Target, a peptidylprolyl isomerase from Hypocreales: MGVTKTTHTAGNGAQPSNGDTVTIEYTGYLKDPSKPNNKGDKFDSSVGRGDFVVKIGVGQVIKGWDEGVTKMKVGEKATLDISSDYGYGAKGFPGHIPPNSDLIFDVELKNVKK

Starting nanobody, numbered sequentially along the chain: QVQLQESGGGLVQAGGSLRLSCAKSGRSFIPSIMGWFRQAPGKEREFVAAIRLISDSTNYADSVKGRFTILRDKGMNTAYLQMNSLEPEDTAVYYCAARQILRLSNGGYEFWGQGTQVTVSS

This is the structural model for those sequences.
């Protein structure tokens, strides 16, 4: 359980430290093993809406992101496979994320500011 | 700052219809989801409907499926709740809510409107 990162494009830039501000392009799916690449319903995306900017490694996002993104380098494209306890847990989020949902995120780390 | 403003509430006879509107203003980040909740006297606030802004996919409480429809206007940052076949049990204050799901907050929707009263008479 936790987060598994699968790298599709290696990055060659900076790797974030805890507390750094990251710029991320992402698409998030509910994990569904019956679907191609385990990608069920898409529940959120930054594509076409502006990149997501946040401090990483400090609990401002779900735990799977704090642990997964801090292992990436600028320029990297990866998939994060996140168990529900590293996501939204047994409570989920009413009307959006069911209880005990595992998650799949495609992510690109575009920038890190120290 | 983000502000949510509901409108369209009122008194309606059982079997009737109302459309609630929720307008988002302000220049904060774009929410992942907008939704509607309601609270009847003496009861806890309950989920009614939500729409994902990326895909327009929707989810409904079982009590309103087939009667209520959540919609949105992509260009106006406005969500609507079309309520048909209203029953006295639908009487409540209806609240609009919004959230960017990736940001951790107090575990729920981040922004809330002031509420609009819907009263369904028999």

The site centred on an aromatic pocket formed by target Tyr26, Phe52, Trp65 and Phe105, which held the binder's CDR3 residue Leu102. At its rim, CDR1 and CDR2 met target Lys42 to Ser45, Arg49 and the Phe93 to His96 loop, while CDR3 ran alongside target Gln60 to Ile62. All structures and binding outcomes here are a model's in silico predictions, not measurements. Each variant was compared with the parent sequence, the best design up to that point.

## Variant 1

S32A+L102H+G108P+Y109R ranked worse and gave no reliable pose. In the parent sequence, binder Ser32 hydrogen-bonded to target Asp44, which alanine's side chain cannot do. Putting polar histidine in the aromatic pocket may also have been costly, though the four replacements cannot be separated.

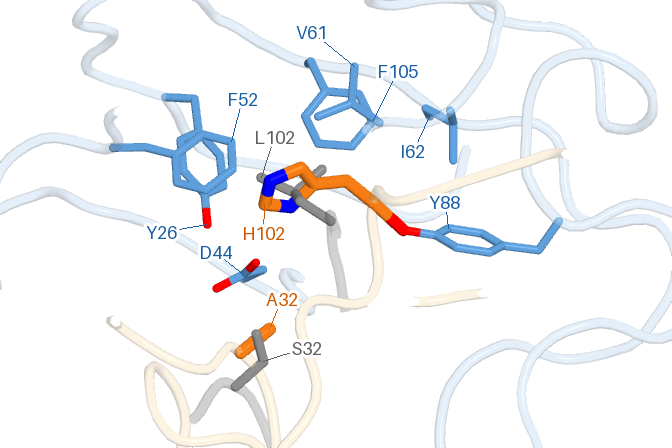
L102H and S32A near target Tyr26, Asp44 and Phe52, with old side chains gray, new ones orange and target residues blue. Only one of the repeated predictions is pictured each time, with dashes for its possible hydrogen bonds; the text counts only contacts that most of the models share.

## Variant 2

L104R+Y109L left predicted affinity about the same. Binder Arg104 lost target Ile62 but kept the main-chain hydrogen bond to target Gln60. Binder Leu109 gave up the tyrosine's contacts with target Phe93 and Pro94, suggesting these were dispensable.

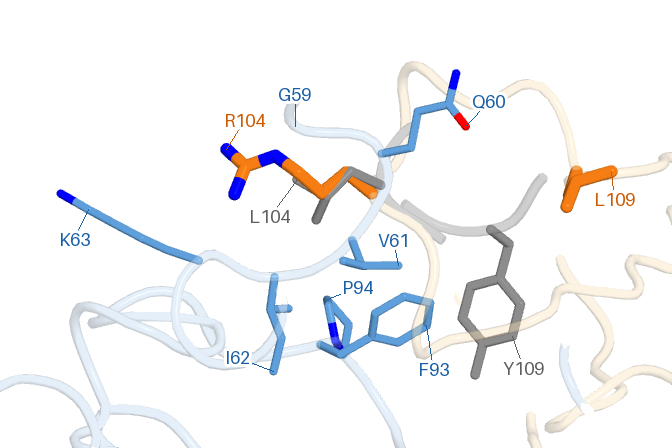
L104R and Y109L near target Gln60, Ile62 and Phe93.

## Variant 3

S32W+L53Q ranked level with the parent sequence. Binder Trp32 traded serine's hydrogen bond for packing against target Asp44, Arg49 and His96, and binder Gln53 hydrogen-bonded to that arginine. The pose shifted, and lost hydrogen bonds from the backbones of binder Pro31 and Ile101 may have offset the gains.

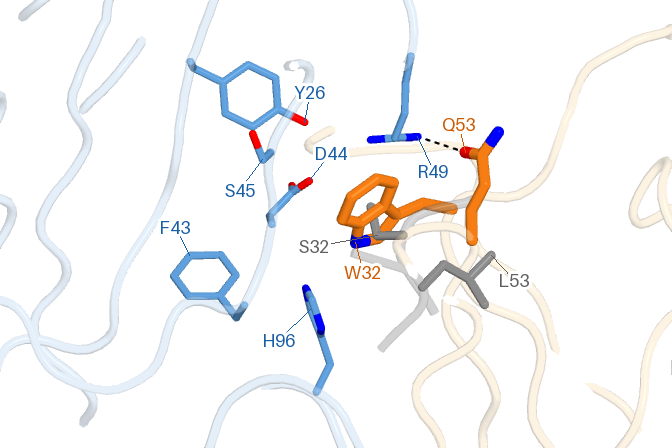
S32W and L53Q near target Asp44, Arg49 and His96.

## Variant 4

P31N+I33V+R52D+I54Y was predicted to impair binding, and the complex could not be placed with confidence. Binder Arg52 and Ile54 had both touched target Phe43. A carboxylate near target Asp44, or a bulky ring against that stretch, could have been unfavorable.

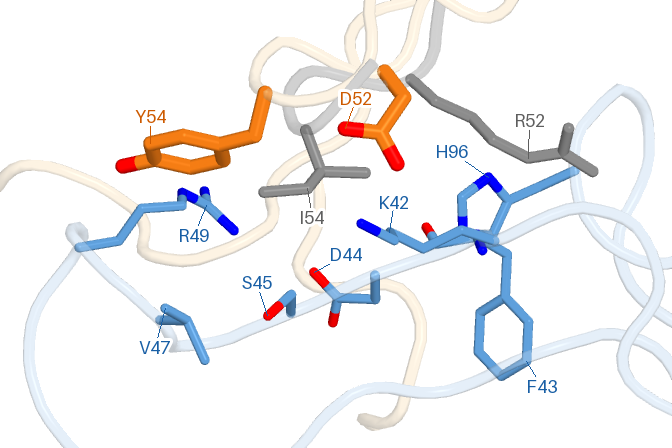
I54Y and R52D, laid onto the parent pose, near target Phe43 and Asp44.

## Variant 5

The calculation disfavored I30L+I54L+L104F+Y109K. Binder Leu104 had fitted against target Val61 and Ile62, where a rigid ring might be awkward. With no dependable pose, the cause remained open.

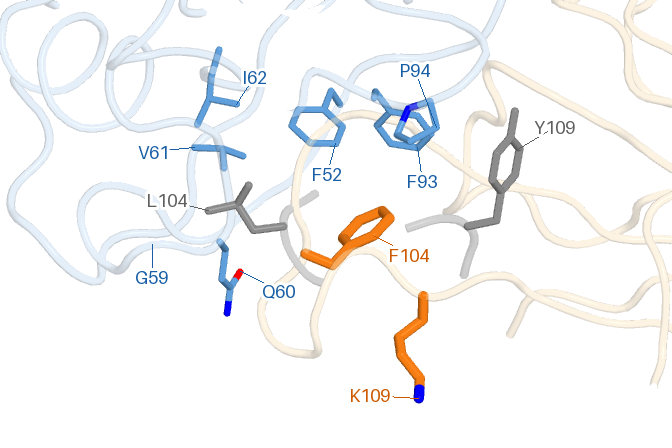
L104F and Y109K near target Val61, Ile62 and Phe93.

## Variant 6

A50V+I54L had little effect on predicted affinity. Binder Val50 only grazed target Gly95, against which alanine had packed. Binder Leu54 kept target Ser45 but exchanged target Lys42, Phe43 and Asp44 for Arg49, so this position apparently tolerated a differently branched side chain.

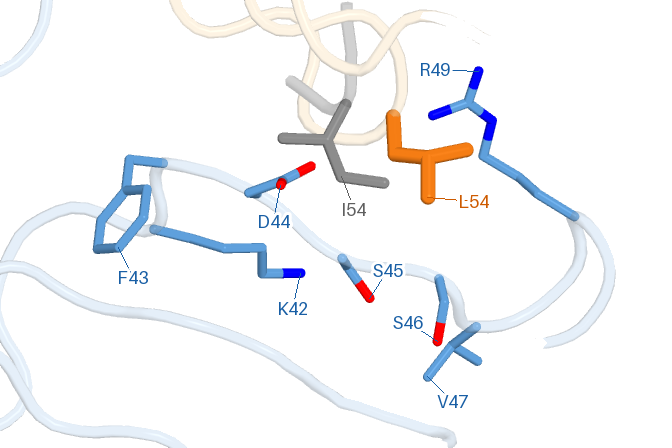
I54L near target Lys42, Ser45 and Arg49.

## Variant 7

Predicted affinity was lower for I33Q+L104M, which had no well-defined pose. Binder Ile33 had rested on target His96, and Leu104 on target Val61 and Ile62. Both replacements were longer and more flexible, and either may have loosened the packing.

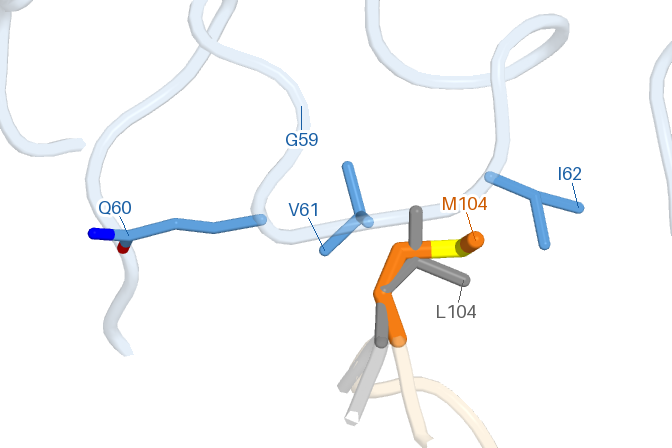
L104M near target Gln60, Val61 and Ile62.

## Variant 8

P31A+I54V was expected to enhance affinity and became the parent sequence. Binder Ala31 preserved the backbone hydrogen bond to target Arg49, which also gained a contact with framework Met76. The smaller binder Val54 kept target Lys42, Asp44 and Ser45 but lost Phe43, and binder Ile101 stopped packing on target Tyr88. Removing proline may have let CDR1 settle, but the contacts did not clearly explain the gain.

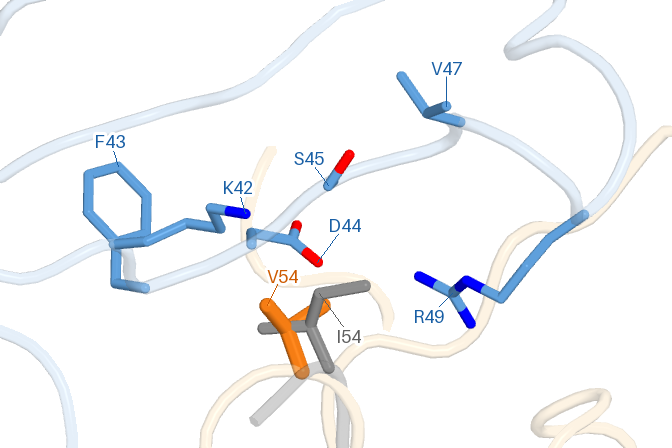
I54V near target Lys42, Asp44 and Ser45.

## Variant 9

I30N+V54N ranked worse. Binder Ile30 had covered target Ser46, Arg49, Gly50 and Asp51; asparagine packed only on the serine, while hydrogen-bonding to the arginine and the glycine backbone. Binder Asn54 retained only target Asp44. The new hydrogen bonds apparently did not repay the lost packing, even on this polar rim.

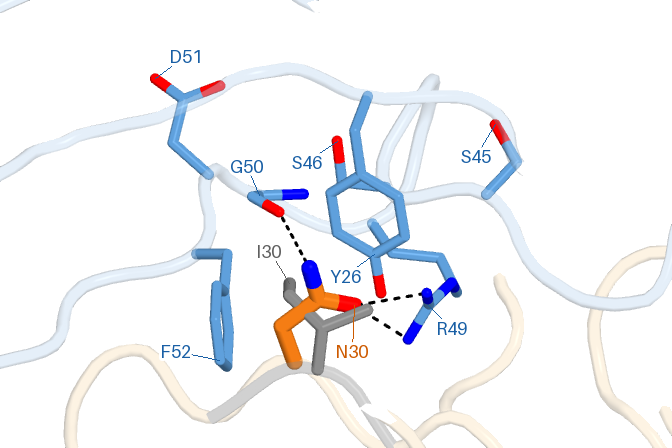
I30N near target Ser46, Arg49 and Gly50.

## Variant 10

Predicted affinity was much higher with S28G+R52M, and both replacements were carried forward. Binder Arg52 had by then packed only on target His96, whereas methionine also reached target Phe43 and Asp44. Binder Val54 regained target Phe43, Ile101 regained target Tyr88, and Ser57 hydrogen-bonded to target His96. A flexible nonpolar chain plausibly fitted better between the rings. Binder Gly28 made no lasting contact, though an effect on the loop could not be excluded.

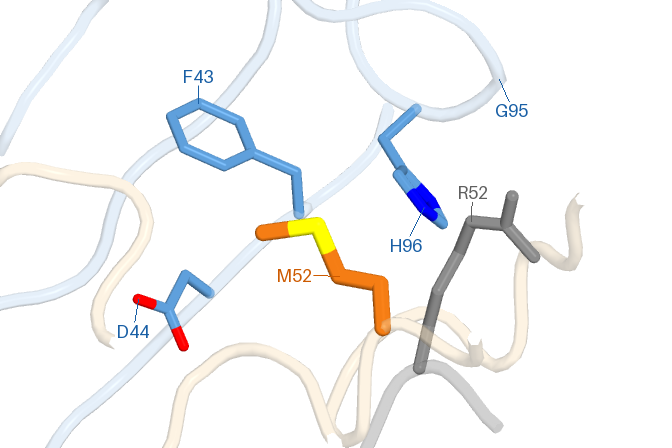
R52M near target Phe43, Asp44 and His96.

## Variant 11

R103I+L104V+S105R+E110Q was predicted to improve binding and became the parent sequence. Binder Ile103 packed on target Phe52 as arginine had, now without a charge. Binder Val104 kept target Val61, Ile62 and the main-chain bond to Gln60. Where serine had made no lasting contact, binder Arg105 packed on target Gly59 and Gln60 and hydrogen-bonded to the backbones of target Val58 and Gln60. Binder Gln110 stayed clear of the interface. The extended contact may have helped, but no replacement was tested alone.

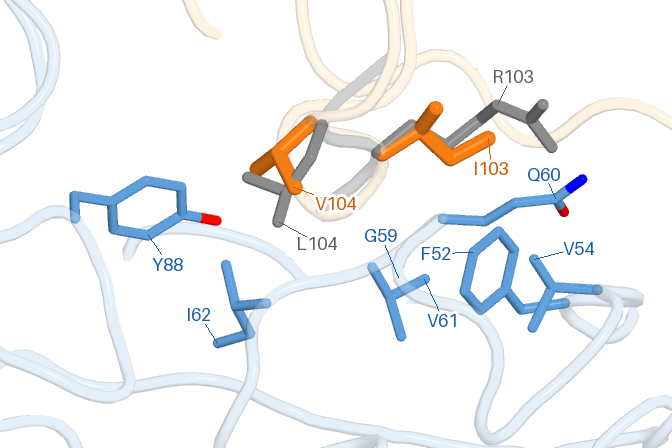
L104V and R103I near target Phe52, Val61 and Ile62.

## Variant 12

S32K+R105L was strongly disfavored, with no trustworthy pose. Lysine replaced the short binder serine that had hydrogen-bonded to target Asp44, and leucine lacked arginine's polar reach toward target Val58. A nearby target aspartate was evidently not enough to make this lysine-bearing pair favorable.

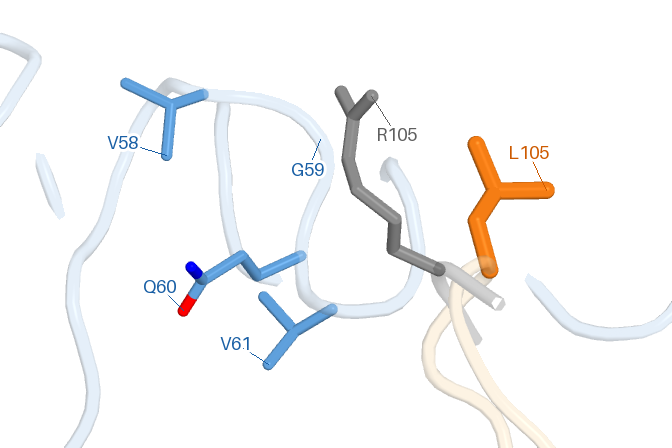
R105L, laid onto the parent pose, near target Val58 and Gln60.

## Variant 13

I33L+L53A+S55D+R99P ranked far worse and left the pose uncertain. Binder Ile33 and Arg99 had both packed on target Phe93, whereas binder Leu53 and Ser55 had been marginal. Proline may have both removed packing and distorted the base of CDR3.

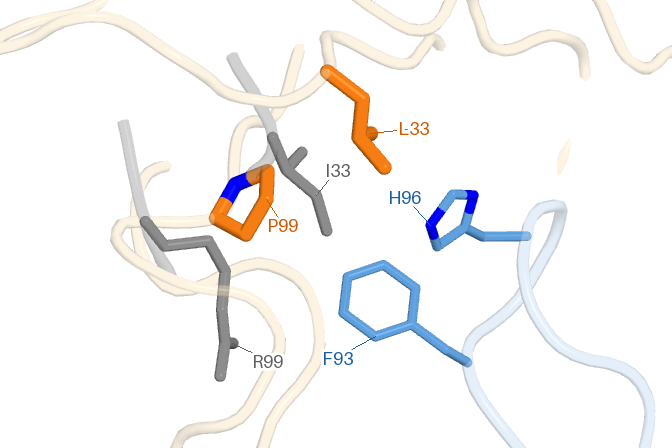
I33L and R99P near target Phe93 and His96.

## Variant 14

L53Y+S55D+N59V+L102R was expected to reduce affinity sharply, and no convincing pose emerged. Binder Leu102 had filled the pocket against target Tyr26, Phe52, Ile62, Trp65 and Phe105. Burying a charge there was a likely penalty, although S55D also appeared in the previous large drop.

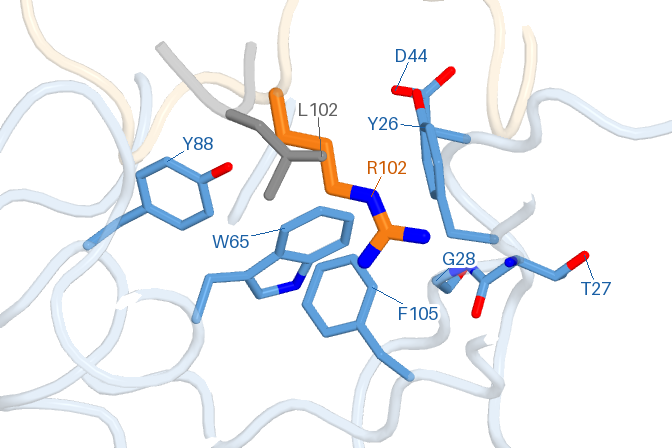
L102R, laid onto the parent pose, near target Tyr26, Trp65 and Phe105.

## Variant 15

With G28S+D56G+Q100N+V104L, predicted affinity hardly moved. Binder Asn100 kept target Phe52 and added a hydrogen bond to target Tyr26, while binder Leu104 matched valine's contacts. Binder Arg105 lost both hydrogen bonds, perhaps cancelling the gain. Restoring binder Ser28 without an evident cost pointed to methionine as the likelier contributor in variant 10.

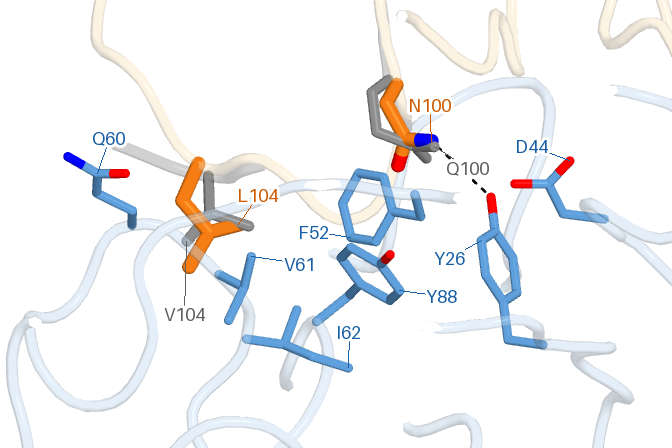
V104L and Q100N near target Tyr26, Phe52 and Val61.

## Variant 16

M52K+Q100N+V104L+R105S ranked about the same as the parent sequence. Binder Lys52 kept target His96 and hydrogen-bonded to the target Gly95 backbone, but lost target Phe43 and Asp44. Binder Ser105 made no stable contact. Hydrogen bonds from binder Asn100 to target Tyr26 and binder Gly28 to target Val53 may have compensated, so neither Met52 nor Arg105 looked indispensable.

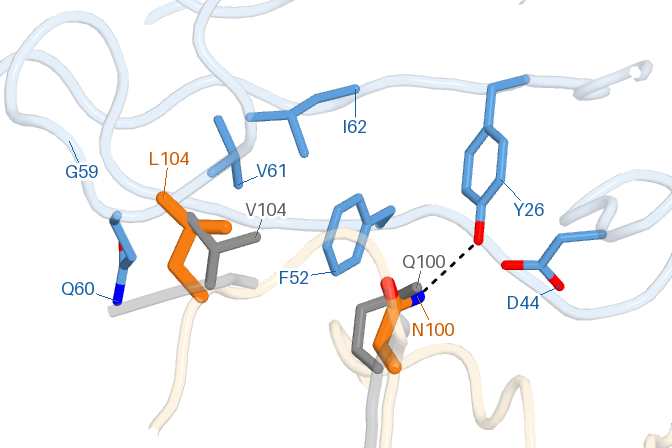
V104L and Q100N near target Tyr26, Gln60 and Ile62.

## What the predictions favor

Variant 11 was the best overall, ranking far better than the start with a confidently modelled interface. It carried S28G+P31A+R52M+I54V+R103I+L104V+S105R+E110Q.

Final sequence: QVQLQESGGGLVQAGGSLRLSCAKSGRGFIASIMGWFRQAPGKEREFVAAIMLVSDSTNYADSVKGRFTILRDKGMNTAYLQMNSLEPEDTAVYYCAARQILIVRNGGYQFWGQGTQVTVSS

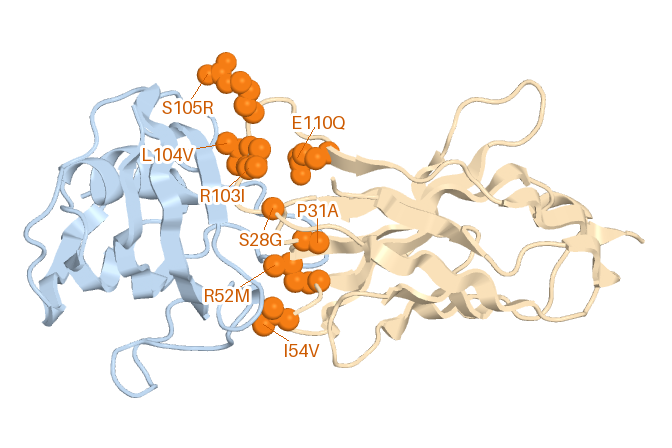
The final complex, with the target pale blue, the binder pale orange and side chains that differ from the start as orange spheres.

The predictions favored a hydrophobic CDR3 core: binder Leu102 in the aromatic pocket, Ile101 against target Phe43, Tyr88 and Phe93, and Ile103 on target Phe52. Valine or leucine suited binder position 104, packing on target Val61 and Ile62 while its backbone bonded to target Gln60. Binder Arg105 extended that contact but appeared replaceable.

At the rim, the calculation favored binder Ile30 and Ala31 beside target Arg49, Ser32 bonded to target Asp44, Met52 against target Phe43 and His96, and a compact aliphatic residue at binder position 54. Binder Ile33 and Arg99 covered target Phe93.

The changes to avoid, all inferred from combined replacements, were polar or charged residues at binder position 102, asparagine at 30 and 54, aspartate at 52 or 55, lysine at 32 and proline at 99. Extra hydrogen bonds brought no predicted gain in variants that gave up packing or other bonds to make them.